Researcher: The target is a methyltransferase from Salinispora arenicola, with this sequence: MAGAVLDVYDFSGFGTVVDVGGGHGMLVRSILRANPGVRGTVYDLPHVVATVRDEVAASDLADRCQVVGGDFFVEVPEGGDAYVLKSVIHDWNDERSLTILRNVHRVMPADGRLLIVEPVVLPTRSLSPRPI

The starting minibinder is: QERLRVRIFVYPPPGDEESWALLVLLASQLSLFEQLRERAQRPEFREEYEEIRERFERILRNPGAEVPPEELEELRERIRRFARRVRRSR

In silico complex, binder last:
């Protein structure tokens, strides 16, 4: 997943990338390793990020990666110029998904970007698979 | 053989919060809609699939254009109904 994302998008122009609902932070930590000038935030529920905080603190990313616990139905942290939702929106009904998106909009700067990252499975039942 | 790839949609924050949120939600449904492509090649679905796809792409091609929320909601609901019909026809 993270390798596929880095293959199709260049994050080097961002100051801070916030991984909203980022779980163990695998995506944003990979982004930071590929882009030394970029800072990152892993944002998920407190119990989800509890072990991630220790992993990041013990890693070579401790100075550039922040781990924040919270509830994205309530708020999304400020300070990012790129916000990432990887495989989050499809977990929720429309009303709850809109709540997440409104919370992101409220903190995005005017020159910010929201990145929706979704896996695409190429069907092989036909004669012609479609790469994306 | 199945191959996993990713799609990234990049959205600046123009416009009002509600229209933006609906547009982003609609766009997140694109990969699900495209997964129906092979099943929708059947004659009863092919033309409707292409109509929905073209409308979808037109809206996403101009993300700064103001699209009324009711049009976004109508398209979202049309996509959901179409997907249910295609899946039931397996």
């Amino acid at each position: 997943m993270a390798g596929a994302v880095l293959d199709v998008y260049d994050f080097s122009g961002f100051g801070t990338v916030v991984d909203v609902g980022g779980g163990h932070g695998m995506l944003v930590r990979s982004i930071l390793r590929a882009n030394p000038g970029v800072r990152g935030t892993v944002y998920d529920l407190p119990h989800v990020v509890a072990t991630v905080r220790d992993e990041v603190a013990a890693s070579d990313l401790a100075d550039r990666c922040q781990v924040v616990g919270g509830d994205f139905f309530v708020e999304v942290p400020e300070g990012g110029d790129a916000y990432v939702l990887k495989s989050v929106i499809h977990d929720w009904n429309d009303e709850r998904s809109l709540t997440i998106l409104r919370n992101v909009h409220r903190v995005m700067p005017a020159d910010g970007r929201l990145l929706i990252v979704e896996p695409v499975v190429l069907p092989t039942r036909s004669l012609s698979p479609r790469p994306i | 053989q199945e191959r996993l790839r990713v799609r990234i949609f990049v959205y600046p924050p123009p416009g009002d919060e509600e229209s933006w949120a609906l547009l982003v939600l609609l766009a997140s449904q694109l990969s699900l809609f495209e997964q129906l492509r092979e099943r929708a090649q059947r004659p009863e679905f092919r033309e409707e699939y292409e109509e929905i796809r073209e409308r979808f792409e037109r809206i996403l091609r101009n993300p700064g254009a103001e699209v009324p929320p009711e049009e976004l909601e109508e398209l979202r609901e049309r996509i959901r109904r179409f997907a249910r019909r295609v899946r039931r026809s397996r």

Modeller: All structures and binding effects here are computed predictions, not laboratory measurements.

Researcher: What does L32R do in the binder's first helix?

Modeller: It is predicted to strengthen binding. Leu32 lay against the target's His90, while Arg32 finds no lasting partner. Binder Gln29 gains a hydrogen bond to target Asp94, so the benefit may be indirect. This mutant becomes the running best.

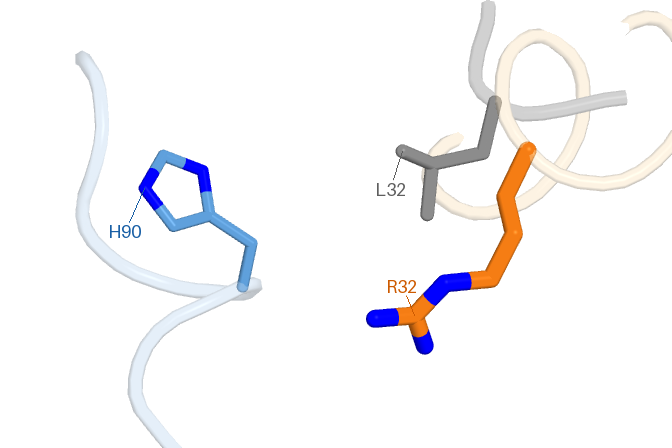
L32R near target His90, with the old side chain gray, the new one orange and target residues blue. In every panel, a dashed line is a polar contact in that particular model; the text follows the consensus of the predictions, so the two can differ.

Researcher: What about P13F+E17D+E34V?

Modeller: The modelled interface deteriorates sharply. In the binder's loop, Phe13 keeps proline's contacts and adds target His105, but neighbouring Pro14 loses its backbone hydrogen bond to that histidine. Asp17, shorter than glutamate, gives up the salt bridge to target Arg106 and the contact with Arg102. Position 34 stays off the interface. The lost bonds may explain the drop, though no mutation is isolated.

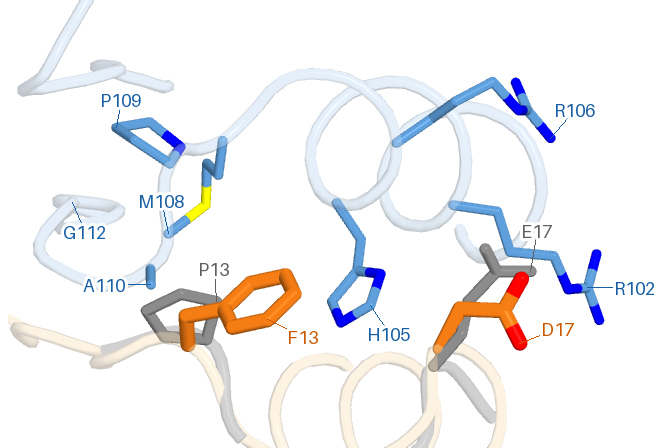
P13F and E17D with target Arg102, His105, Arg106, Met108 and Ala110.

Researcher: And P13E+E17D+L25G?

Modeller: This mutant is far less likely to bind, by the model. It has no reliable placement, so only the old contacts offer clues. Binder Pro13 rested on target Met108 and Ala110, Glu17 paired with Arg106, and Leu25 covered Asp94 and Leu98. Glycine removes that last side chain and tends to destabilize helices.

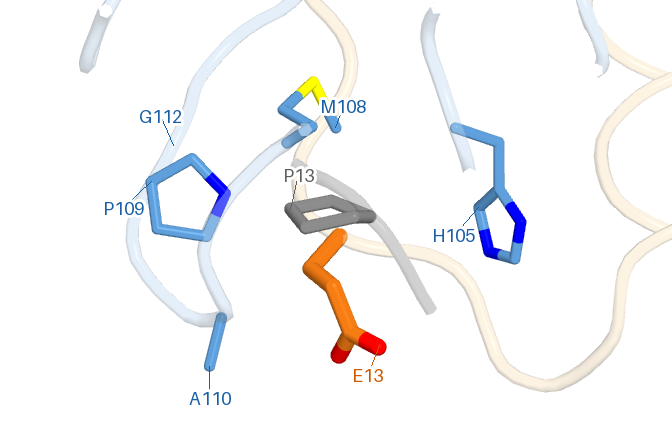
P13E with target His105, Met108 and Ala110.

Researcher: How does P12K+P14H+S28A fare?

Modeller: It ranks about level with the running best and is not kept. Lys12 retains the contact with target Arg113 but brings positive charges together. The backbone hydrogen bond to target His105 passes from binder position 14 to Gly15. In the helix, Ala28 settles against target Ile89, while some packing by the binder's strand disappears. Gains and losses may cancel.

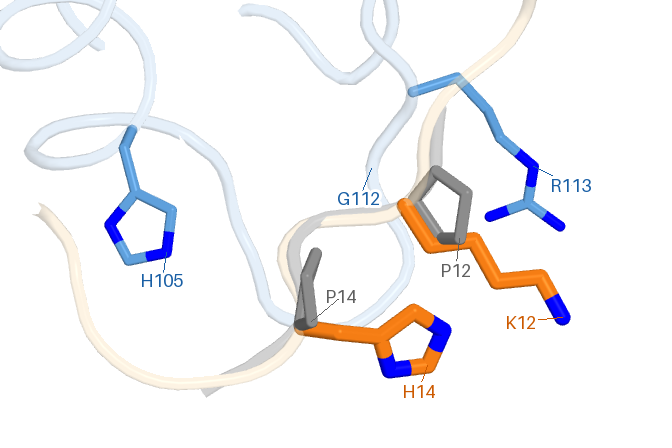
P12K and P14H with target His105, Gly112 and Arg113.

Researcher: What happens with R7Q+I8V, in the binder's first strand?

Modeller: The modelled interface improves. Gln7 keeps the backbone hydrogen bond to target Glu118 and adds contact with Val120. The smaller binder Val8 still meets target Tyr9 and Leu115, but lets go of the target's Val5 and Val8. Binder Tyr11 gains contact with target Leu114. Valine suits strands, and trimmer side chains may help this one seat, although the credit cannot be divided. Both mutations carry forward.

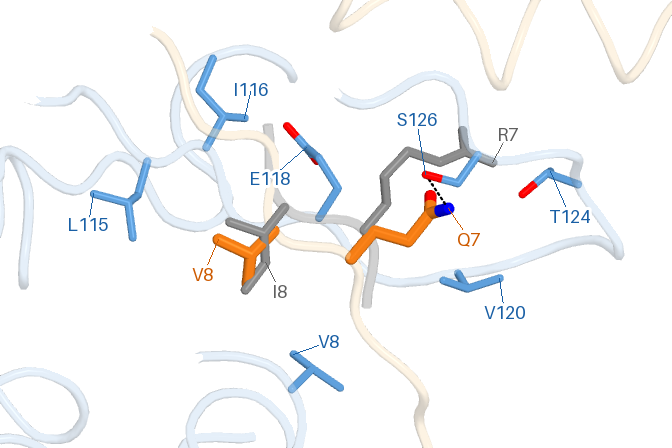
R7Q and I8V with target Val8, Leu115, Glu118 and Val120.

Researcher: What does E17S+L30M+E57D do?

Modeller: It is predicted to weaken binding. Ser17 still touches target His105, but lacks the reach and charge with which glutamate engaged Arg102 and Arg106. Binder positions 30 and 57 have no stable target partner before or after. That makes position 17 the likeliest cause, as with aspartate there, without proving it.

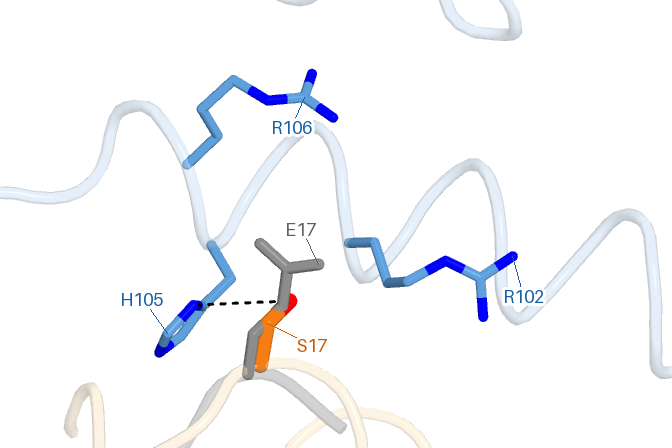
E17S with target Arg102, His105 and Arg106.

Researcher: And S28T alone?

Modeller: That ranks lower. Binder Ser28 only grazed target Ile89 and His90, whereas Thr28 presses on Ile116, and binder Arg32 now meets His90. These added contacts don't explain the decline. One possibility is that threonine, which branches close to the backbone, sits awkwardly in this helix.

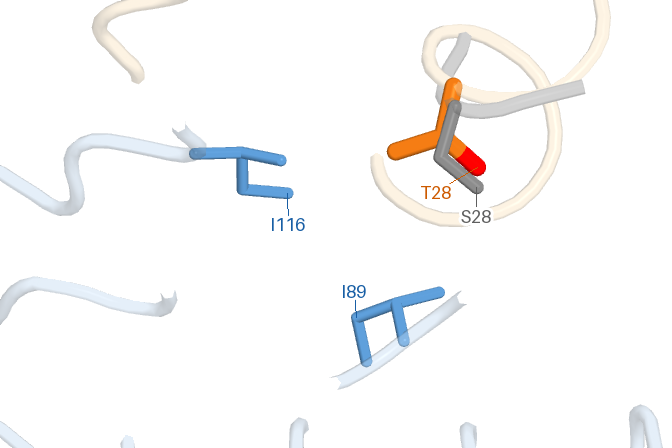
S28T with target Ile89 and Ile116.

Researcher: What about R3E+S28T+Q35N?

Modeller: It is predicted to bind much worse. Glu3, in the binder's strand, brushes target Val120 to Leu122 and Arg125, where arginine had no regular partner. Thr28 meets target Ile89, and Asn35 reaches Val120. Meanwhile, binder Tyr11 and Pro12 come away from target Leu114 and Arg113. Threonine may contribute, given its result alone, but the size of the drop can't be assigned to it.

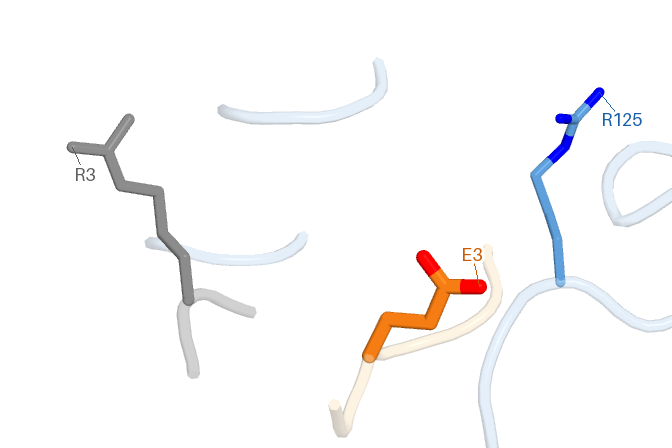
R3E near target Arg125, with the old binder overlaid on the new pose.

Researcher: How does Q1S+F9E+P12G compare?

Modeller: Binding is predicted to strengthen. Binder Phe9 made a backbone hydrogen bond with target Ile116. Glu9 instead forms a salt bridge with target Arg113, hydrogen-bonds to Tyr9 and lies against Leu115. Gly12 gives up proline's contact with Arg113, binder Gly15 gains a backbone hydrogen bond to target His105, and Ser1 stays uninvolved.

The strand's pairing slides by two residues, so binder Arg5 now partners target Glu118 in place of Val120. An acid suits the arginine and tyrosine it faces, and glycine may let the loop adjust, but neither is tested alone. This mutant is the new running best.

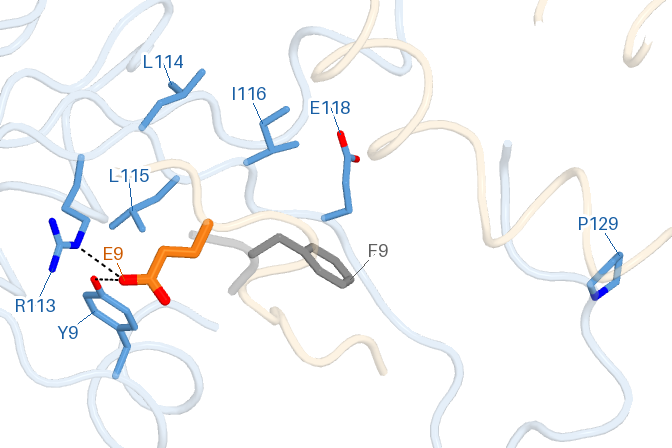
F9E with target Tyr9, Arg113, Leu115 and Ile116.

Researcher: What does L4E do in that strand?

Modeller: The modelled interface deteriorates badly. Binder Leu4 nestled among target Met1, Val5, Lys86, Val117 and Pro119, a largely hydrophobic site. Glu4 merely skims Met1 and Ala4, the binder shifts, and its Gly15 loses the bond to target His105. Burying a charge is costly, which probably keeps glutamate out of the site.

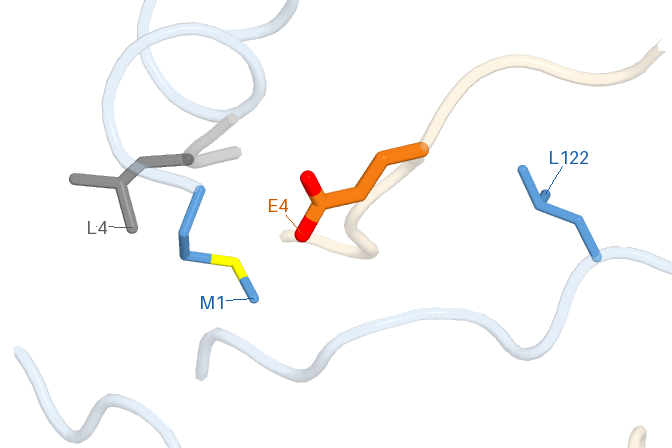
L4E with target Met1 and Leu122, with the old binder overlaid on the new pose.

Researcher: And R3E by itself?

Modeller: Predicted binding is essentially unchanged, so Arg3 stays. Glu3 keeps the backbone hydrogen bond to target Val120 and exchanges contact with Leu122 for Ala4. A bond made by the backbone plausibly tolerates the charge reversal. The strand has slid since the earlier R3E mutant, so this doesn't settle its role there.

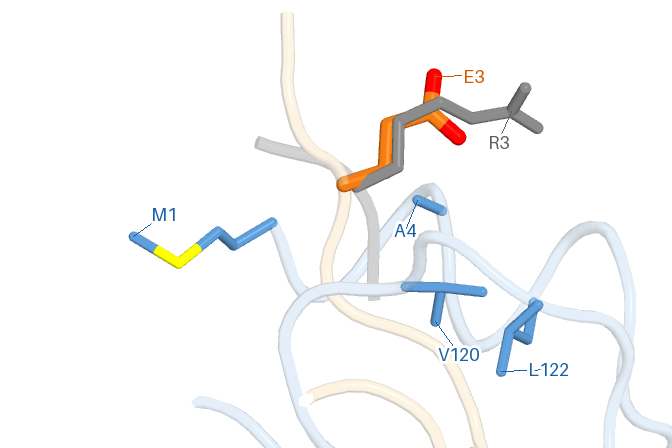
R3E with target Ala4, Val120 and Leu122.

Researcher: What about Y11T+E18D+S28T?

Modeller: It is less likely to bind, by the model. Thr11 touches target Arg113 as tyrosine did, Asp18 gains a salt bridge to Arg102, and Thr28 leans on Ile116. The binder moves, pairing the start of its chain with target Val5, while its Leu4 leaves Met1 and its Gly15 releases His105. Threonine at position 28 is again a suspect, though it has company.

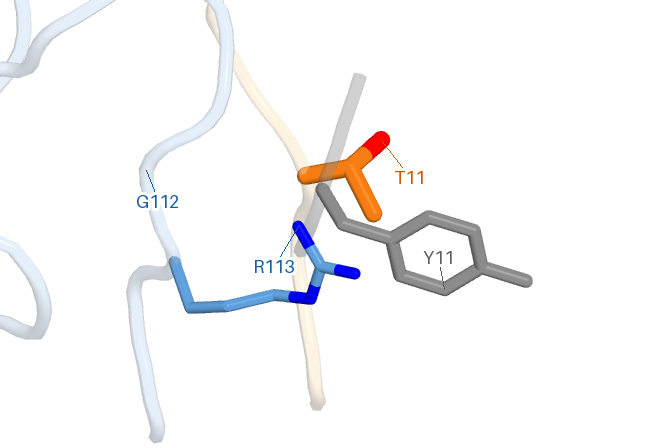
Y11T with target Gly112 and Arg113.

Researcher: How does V6I fare?

Modeller: It ranks about the same and is not adopted. In the binder's strand, Ile6 meets target Tyr9 and Leu115 just as valine did, although the pose moves and binder Leu4 loses target Met1. The site seems to accept either branched hydrophobic side chain.

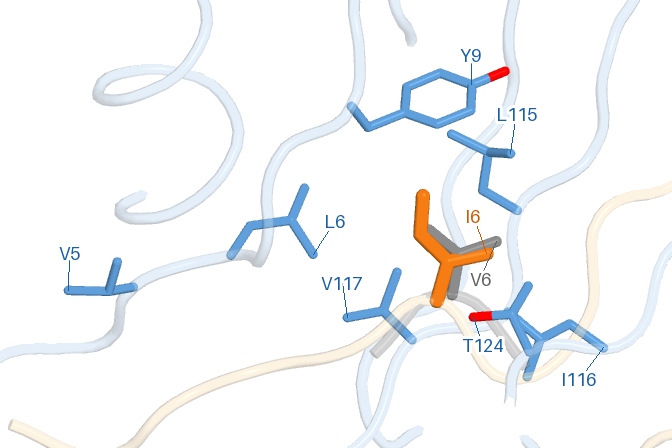
V6I with target Tyr9 and Leu115.

Researcher: And Q29K, in the first helix?

Modeller: There is no clear change in predicted binding, so Gln29 remains. Its hydrogen bond to target Asp94 becomes a salt bridge with lysine. The binder also shifts, its Leu4 trading target Met1 for Ala4 and a backbone bond to Val5. Either polar partner appears to serve the aspartate, perhaps because water weakens the advantage of a charge pair.

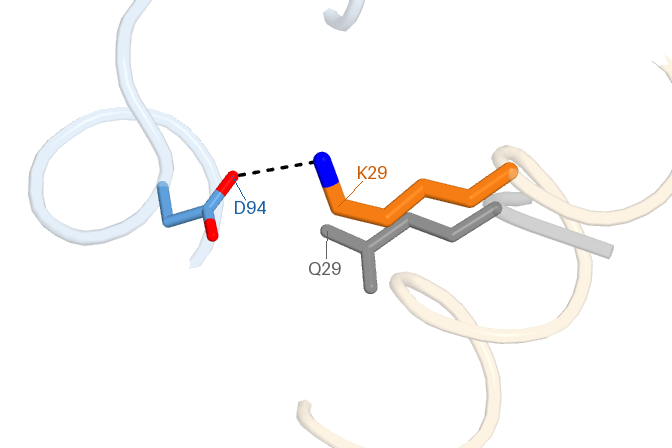
Q29K with target Asp94.

Researcher: What does E2Y+E18D do?

Modeller: This mutant is predicted to bind worse. Near the binder's tip, Glu2 rested on target Met1 and Pro119, and Tyr2 holds neither. Asp18 again bridges to target Arg102, where Glu18 had no steady partner. The lost packing may outweigh that bridge, or aspartate, a poorer helix former, may carry its own cost.

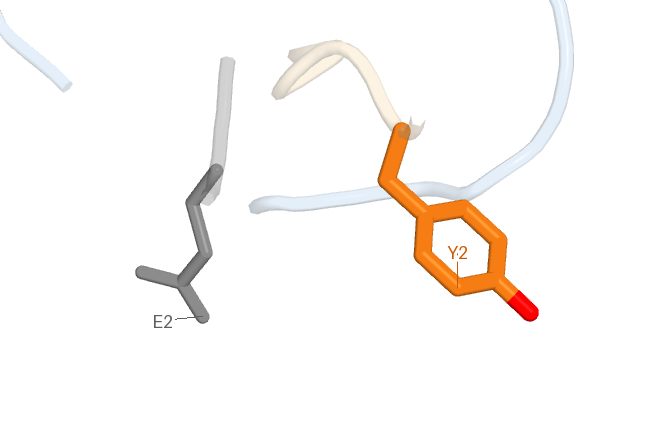
E2Y, with the old binder overlaid on the new pose and no target residue near enough to draw.

Researcher: What happens with G15D, in the loop?

Modeller: It ranks far lower. Binder Gly15 made a backbone hydrogen bond to target His105, which Asp15 hardly reaches, and binder Leu4 loses target Pro119. Glycine probably permits a turn or close approach that aspartate hinders.

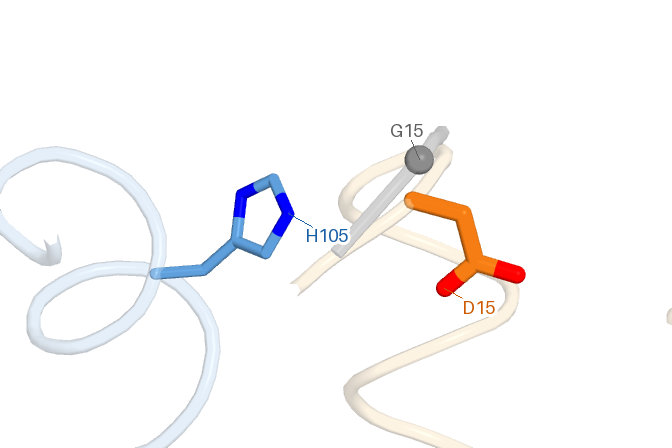
G15D with target His105.

Researcher: Which design is best overall?

Modeller: The one carrying Q1S+R7Q+I8V+F9E+P12G+L32R. It ranks far above the start, with a confidently predicted interface: SERLRVQVEVYGPPGDEESWALLVLLASQLSRFEQLRERAQRPEFREEYEEIRERFERILRNPGAEVPPEELEELRERIRRFARRVRRSR

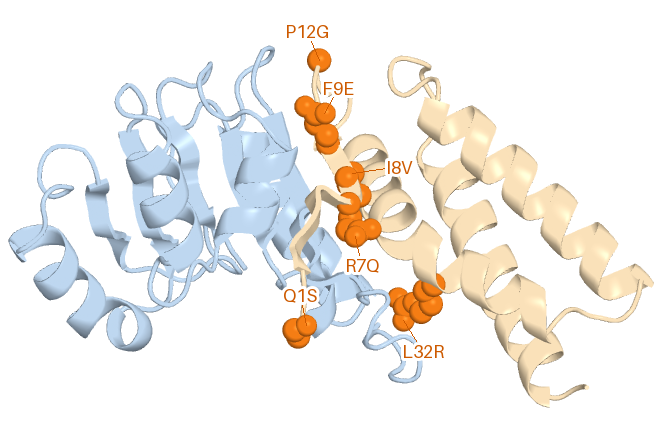
The final complex, with the target pale blue, the binder pale orange and side chains that differ from the start as orange spheres.

Researcher: What does this target want from a binder?

Modeller: The predictions favor a strand that pairs through its backbone with target Leu114, Ile116, Glu118 and Val120. Along it, they favor leucine in the hydrophobic site at binder position 4, valine or isoleucine at 6, and glutamate at 9 facing target Arg113 and Tyr9. They also favor a loop with glycine at 15, bonded to target His105.

In the best model, the binder's helix lays hydrophobic Trp20, Leu22, Val24 and Leu25 across the target surface around Leu98 and Leu101, though none is varied alone. Around them, the favored partners are a long acid at binder position 17 for target Arg106, and glutamine or lysine at 29, alongside binder Arg76, for target Asp94.

The predictions argue against an acid at binder position 4, aspartate at 15 and threonine at 28, and less directly against shortening Glu17. An extra contact or salt bridge is not, by itself, a sign of better predicted binding.